Interviewer: The target is a DUF3347 domain-containing protein from Bacteroidota, possibly just one domain of it: MKNCMKSIVVIFVFLVGLQHVNAQETVLKEVLLTTLNSVNELDLSNLKTEDLMEYNTGLTDRIYEILESDKVEKEKVEAMKILSNDTERDLTDLLGKKMHKKYVKLMEDQLKPLIKKDKTLKHLF

The starting binder is a nanobody: QVQLQESGGGLVQAGGSLRLSCAASGRTSSIDIVAWFRQTPGKEREFVAAITLHNGITLYADSVKGRLTISRGNAKNTVSLQMNVLKPDDTAVYYCAAIELTDRGPYDYWGQGTQVTVSS

The two are predicted to dock like this:
């Protein structure tokens, strides 16, 4: 009986095939979207939750378009502030004023690790 | 500054289970996200699962949803990947990655990998 546990081939292929996977780039956009959608504490109706999740898909794309742009930091901050005004209007219309305030407080805590990565994001809410 | 050790790989029959572990040492308080990736010969590494350490948000690749569970391990500075209902297509080297989020640049730390082989 023979157990085949180790493969030199895996090591060799890994060395040849590396250089194209960055764990941050693979994961962080999905972490942002999932965080923005993490609203179980808010007791939203199913319909409002679905509307918010659709909104947040677009919002996530707009955020990453800013963060990944070739703009200098000052221009990224200005773009994020413009996006913040849009999101304040849109989320107030979607959630109502009271629930929007609760959502912002929740997101200020939940987004802390991502803000540590890119301080521009703090201007969103 | 961070070292990662994977463990728990091995040979298992289709339908079986394995529990992988990723143990971190060094400057572990700076780690924000732990992820598992896997790679088969001739292919690029593929995302499997991730967990955020701040608030426990989990992510899964579609190919593994419902069969794999990422969680914090019982031991300090560990993350586990429970793998159930294993299929031959799950055969790969599984890598743990730790992500430190800083404005100074992306810091990804990788383990050396652990082989998972699912025979049928």
């Amino acid at each position: 009986m023979k157990n085949c546990m180790k493969s030199i081939v895996v090591i060799f292929v890994f060395l040849v095939g590396l250089q194209h996977v960055n764990a941050q780039e693979t994961v962080l956009k999905e972490v942002l979207l999932t965080t923005l959608n993490s609203v179980n504490e808010l007791d939203l109706s199913n319909l409002k939750t679905e509307d918010l999740m659709e909104y947040n898909t677009g919002l996530t794309d707009r955020i990453y378009e800013i963060l990944e742009s070739d703009k200098v930091e000052k221009e990224k901050v200005e773009a994020m502030k413009i996006l913040s005004n849009d999101t304040e209007r849109d989320l107030t219309d979607l959630l109502g004023k009271k629930m929007h305030k609760k959502y912002v407080k929740l997101m200020e805590d939940q987004l802390k690790p991502l803000i540590k990565k890119d301080k521009t994001l703090k201007h969103l809410f | 500054q961070v070292q990662l050790q994977e463990s728990g790989g091995g040979l298992v029959q289709a339908g079986g289970s394995l529990r992988l572990s990723c143990a971190a040492s060094g400057r572990t308080s700076s780690i924000d996200i732990v992820a598992w990736f896997r790679q088969t010969p001739g292919k690029e590494r593929e995302f499997v699962a991730a967990i955020t350490l701040h608030n426990g948000i989990t992510l899964y690749a579609d190919s593994v949803k419902g069969r794999l569970t990422i969680s914090r391990g019982n031991a300090k500075n560990t993350v586990s990947l429970q793998m159930n209902v294993l299929k031959p297509d799950d055969t790969a080297v599984y890598y743990c990655a730790a992500i430190e989020l800083t404005d100074r640049g992306p810091y990804d730390y990788w383990g050396q990998g652990t082989q998972v082989t699912v025979s049928s």

Where do they meet?

Designer: Along target helices, around Ala23 to Thr34 and Asp109 to Lys117, where hydrophobic side chains lie beside polar and charged ones. Numbering runs sequentially along each chain, not by an antibody scheme. All structures and binding outcomes here are computed, and none is measured. Each candidate is compared with the template, the best design so far.

Interviewer: After Asp108 to Trp in CDR3, does the binder attach better?

Designer: No, it is predicted to attach less well. Asp108 only grazes the target's Ala23 and Gln24, whereas Trp hydrogen-bonds to Gln24 and lies against Val27. But the binder shifts, and its His54 loses a hydrogen bond to the target's Asp109 backbone, which may outweigh the gain.

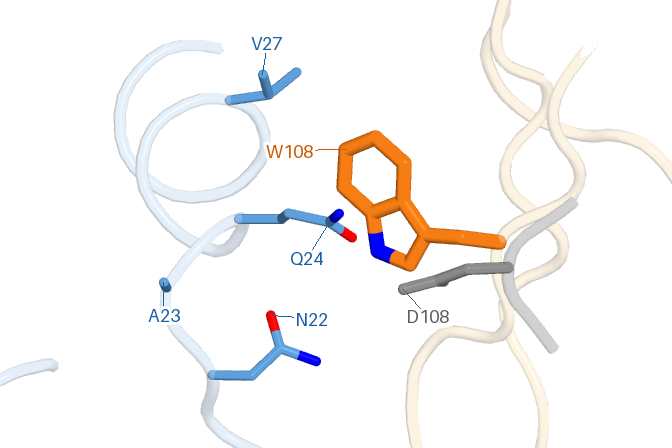
Asp108 to Trp near the target's Ala23, Gln24 and Val27, with the old side chain gray, the new one orange and target residues blue. Here and below, any dashes link polar atoms that lie close in one sampled model; only those that persist from model to model count as bonds in the text.

Interviewer: Does pairing Ile99 to Leu with Asp103 to Gly, both in CDR3, cost any binding?

Designer: Yes, a great deal is predicted to be lost. In the template, Ile99 rests on the target's Gln24, and Asp103 brushes Lys116 and Lys117. The candidate has no reliable docked position, so neither substitution can be singled out.

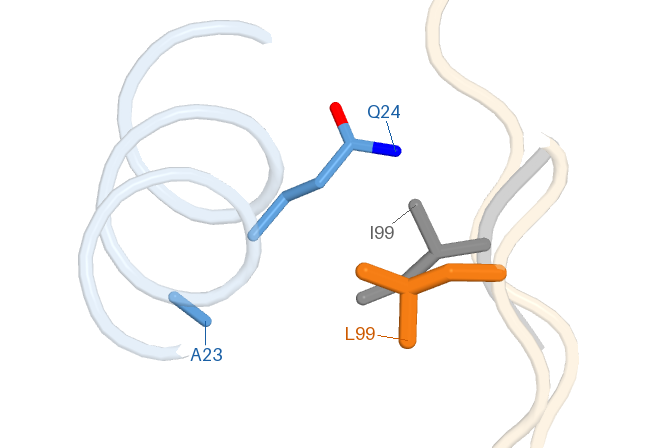
Ile99 to Leu, with the target's Ala23 and Gln24.

Interviewer: Tell me whether Leu101 to Glu, also in CDR3, affects binding.

Designer: It seems to: predicted binding weakens sharply, and no convincing complex forms. Leu101 nestles among the target's Leu28, Pro113, Leu114 and Lys117. Despite that lysine, the patch is largely hydrophobic, so burying a charge there is probably costly.

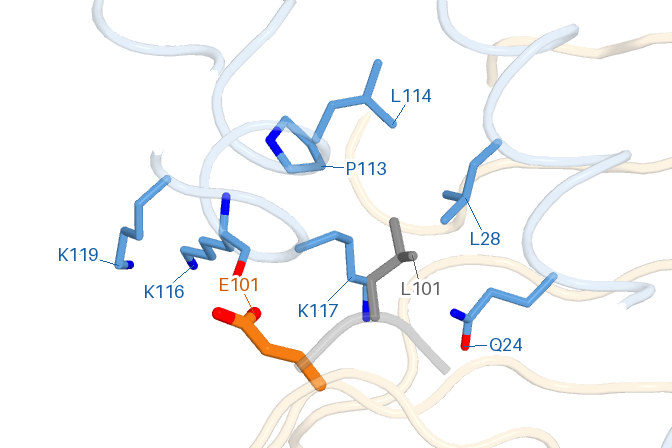
Leu101 to Glu, with target residues including Leu28, Pro113, Leu114 and Lys117.

Interviewer: With Thr52 to Ile in CDR2, does it attach better?

Designer: Yes, far better in the prediction, and this becomes the template. Both side chains touch the target's Val31, but Ile replaces a hydroxyl with hydrocarbon, which likely suits valine better. The binder's Ile33 now meets Val31 too, Ile57 reaches Ser38, and His54 gains another hydrogen bond to Asp109, though Asn55 draws back from Gln110.

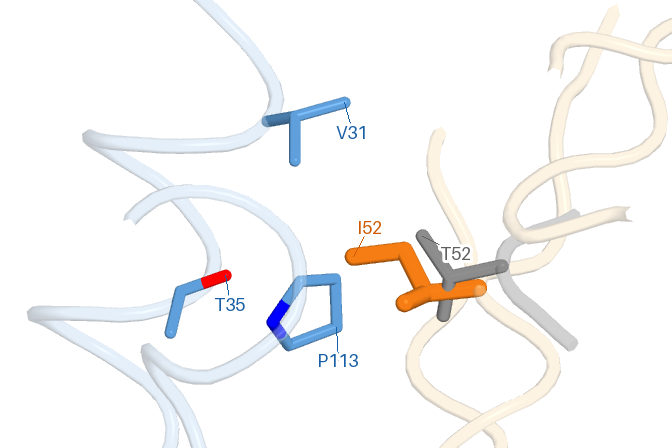
Thr52 to Ile, with the target's Val31, Thr35 and Pro113.

Interviewer: Is there a cost to Asp103 to Glu together with Asp108 to Trp?

Designer: Yes, a large predicted loss. Glu103 comes close to the target's Asp118, where like charges may repel. In this template Asp108 hydrogen-bonds to Gln24 and the Ala23 backbone, and Trp trades those bonds for packing on Gln24 and Val27. The binder shifts, and His54 loses both its bonds to Asp109.

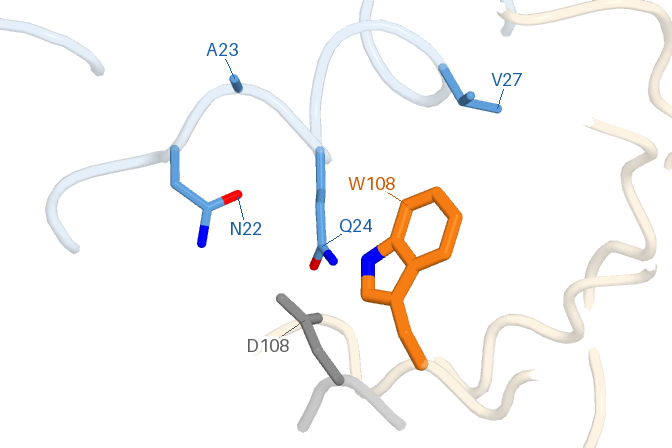
Asp108 to Trp, with the target's Asn22, Ala23, Gln24 and Val27.

Interviewer: Do Asn55 to Trp in CDR2 and Tyr107 to Phe in CDR3 together affect binding?

Designer: They seem to: modelled binding falls steeply, with no dependable placement. Asn55 only skims the target's Gln110, and Tyr107 its Gln24. Such light contacts don't explain the drop.

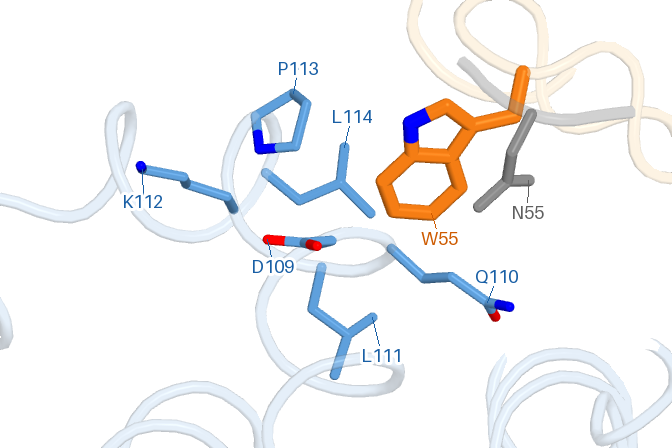
Asn55 to Trp, with the target's Asp109 through Leu114.

Interviewer: Does Asp108 to Trp alone help the Ile52 template attach?

Designer: No, it is expected to attach less well. Trp touches the target's Val27 but gives up Asp108's hydrogen bonds, and the shifted binder again loses the bonds from His54 to Asp109. The drop is smaller than with Glu103 present, suggesting that Glu103 adds its own penalty.

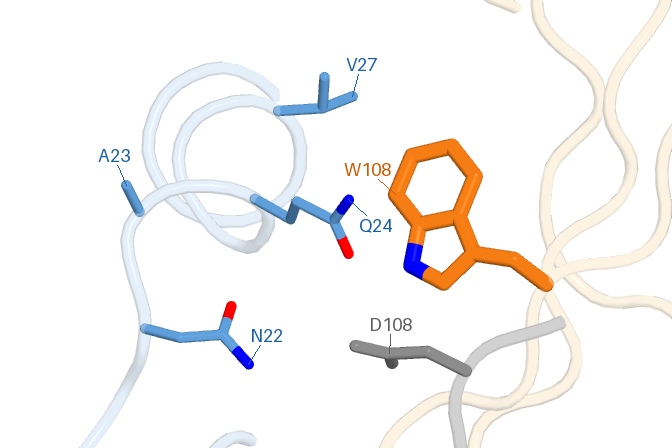
Asp108 to Trp in the Ile52 template, with the target's Ala23, Gln24 and Val27.

Interviewer: Do we lose anything with Asp32 to Glu in CDR1 plus Asp108 to Glu?

Designer: Yes, much of the predicted binding. Glu32 keeps the salt bridge to the target's Lys116 and adds contact with Pro113. Glu108 touches Gln24 without Asp108's hydrogen bonds, and His54 loses one bond to Asp109. Both charges are preserved, so the extra length at one or both positions may be the trouble.

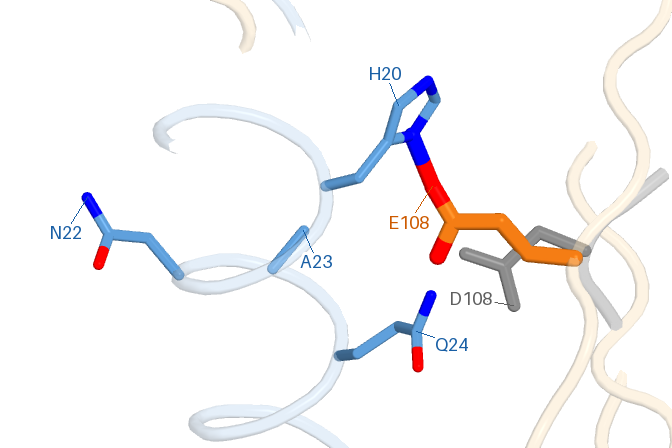
Asp108 to Glu, with the target's His20, Asn22, Ala23 and Gln24.

Interviewer: Does Asp32 to Ile have an effect?

Designer: Apparently so: computed binding is far weaker, and the binder finds no trustworthy position. Ile cannot form Asp32's salt bridge with the target's Lys116, so that charge pair probably helps anchor the binder.

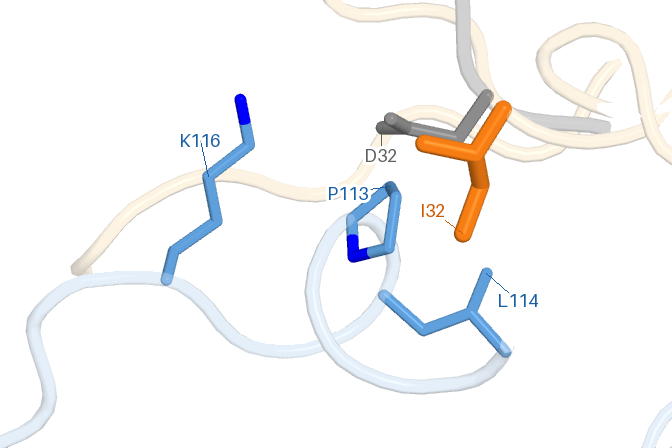
Asp32 to Ile, with the target's Pro113, Leu114 and Lys116.

Interviewer: After Ile99 to Phe and Asp108 to Ser, is attachment better?

Designer: No, it is predicted to be much worse. Ile99 contacts the target's Ala23 and Gln24, while Phe contacts Gln24 and Val27. Ser108 keeps a hydrogen bond to Gln24 but loses the one to Ala23. The binder shifts, perhaps to accommodate the ring, though either substitution could be responsible.

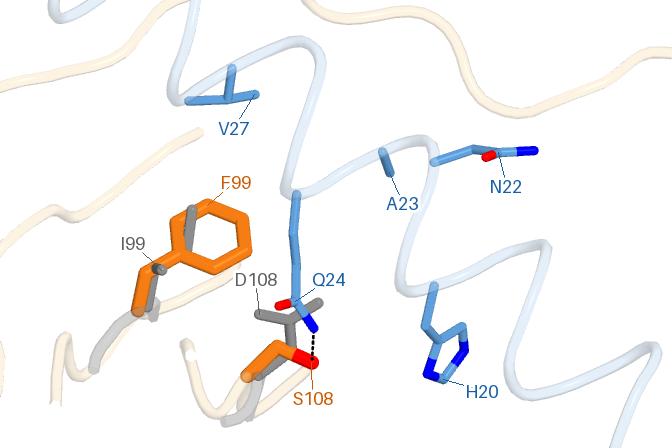
Ile99 to Phe and Asp108 to Ser, with target residues including Ala23, Gln24 and Val27.

Interviewer: Does His54 to Leu in CDR2, with Pro106 to Ser in CDR3, cost us binding?

Designer: Yes, the model loses binding. Leu54 still meets the target's Pro113, but its side chain cannot hydrogen-bond to Asp109 as His does. Ser106 gives up proline's contact with Gln24 and merely grazes Val16 and Leu28 as the binder moves. Either loss may matter.

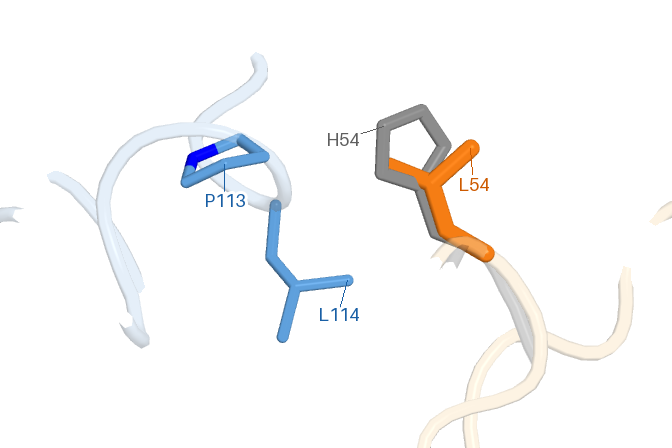
His54 to Leu by the target's Pro113 and Leu114, with the old binder laid onto the new pose.

Interviewer: Tell me whether Pro106 to Glu with Asp108 to Trp affects binding.

Designer: It seems to: predicted binding improves, and both substitutions join Ile52 in the template. Pro106 rests on the target's Gln24, whereas Glu lies against Leu28 and forms a salt bridge with Lys117. Trp108 replaces Asp's hydrogen bonds with packing on Gln24 and Val27, and this time His54 keeps hold of Asp109. Since Trp108 alone does worse, Glu106 makes the difference, perhaps by steadying the pose. We have no candidate with Glu106 alone, so Trp's share is unknown.

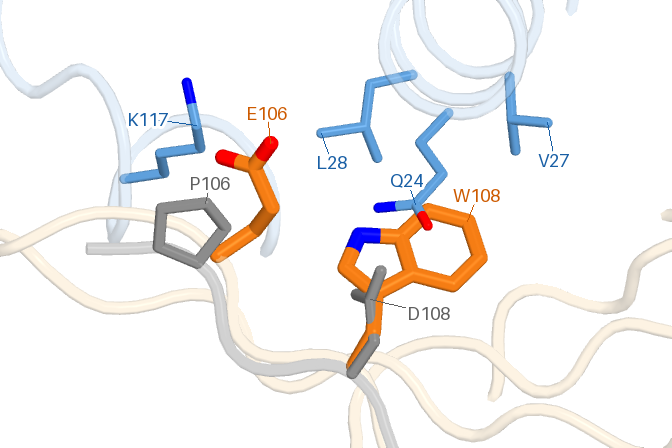
Pro106 to Glu and Asp108 to Trp by the target's Gln24, Val27, Leu28 and Lys117, with the old binder laid onto the new pose.

Interviewer: Does it attach better after Leu101 to His?

Designer: No, far less well in the model. Leucine fits against the target's Leu28, Pro113, Leu114 and Lys117, while histidine only brushes Leu28 and Lys117. The binder's Asp103 also loses a backbone hydrogen bond to Lys116. As with Glu, a polar side chain seems ill suited to this patch.

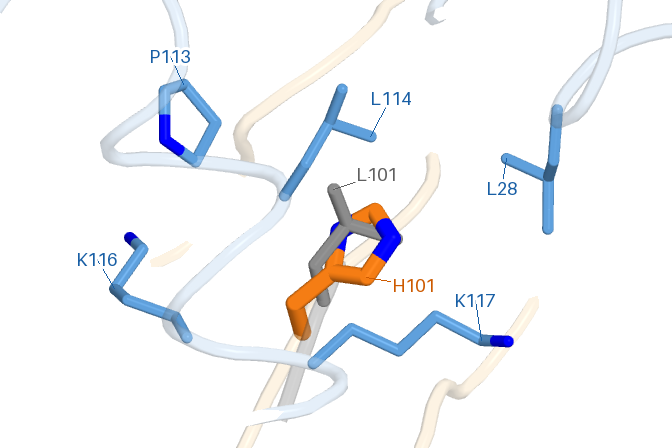
Leu101 to His, with the target's Leu28, Pro113, Leu114 and Lys117.

Interviewer: Is there a price for Asp32 to Phe with Thr102 to Ser in CDR3?

Designer: Yes, a heavy predicted one. Phe32 lies against the target's Val31, Pro113 and Leu114 but forfeits the Lys116 salt bridge, and His54 comes away from Asp109. Thr and Ser at 102 both just skim Lys116 and Lys117. Given the Ile32 result, I suspect position 32, though this pair cannot prove it.

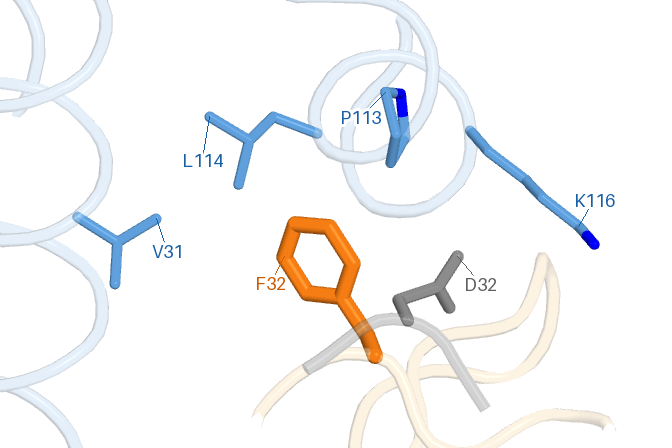
Asp32 to Phe, with the target's Val31, Pro113, Leu114 and Lys116.

Interviewer: Does Asn55 to Leu affect binding?

Designer: It appears to: predicted binding drops sharply, leaving no credible complex. Asn55 hardly contacts the target's Gln110, so contacts don't account for this. Asparagine may support the CDR2 turn, which would also fit the Trp55 candidate.

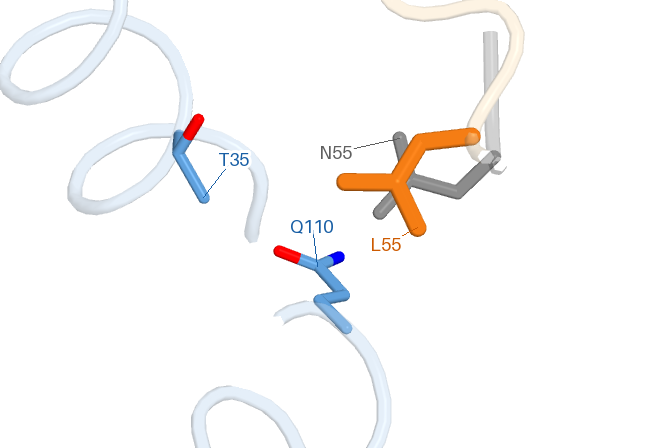
Asn55 to Leu, with the target's Thr35 and Gln110.

Interviewer: Which design comes out best overall?

Designer: The one carrying Thr52 to Ile, Pro106 to Glu and Asp108 to Trp. It has a confidently modelled interface and is predicted to bind far better than the start.

Its sequence is: QVQLQESGGGLVQAGGSLRLSCAASGRTSSIDIVAWFRQTPGKEREFVAAIILHNGITLYADSVKGRLTISRGNAKNTVSLQMNVLKPDDTAVYYCAAIELTDRGEYWYWGQGTQVTVSS

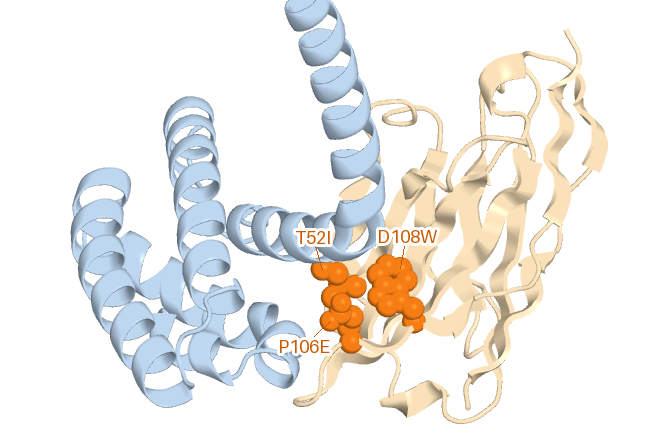
The whole final complex, with the target pale blue, the binder pale orange and side chains that differ from the start as orange spheres.

Interviewer: What does this target want from a binder?

Designer: The predictions favor a hydrophobic center with polar anchors around it. The binder's Ile52 covers the target's Val31, and Leu101 fills the patch at Leu28, Pro113 and Leu114. Acidic side chains at binder positions 32 and 106 pair with the target's Lys116 and Lys117, while His54 hydrogen-bonds to its Asp109. Trp108 covers the target's Gln24 and Val27, but is favored only alongside Glu106.

They argue against polar side chains at binder position 101, hydrophobic ones at 32 or 55, and a longer acid at 103 near the target's Asp118. Extra packing is generally disfavored when it moves the binder and breaks those polar anchors.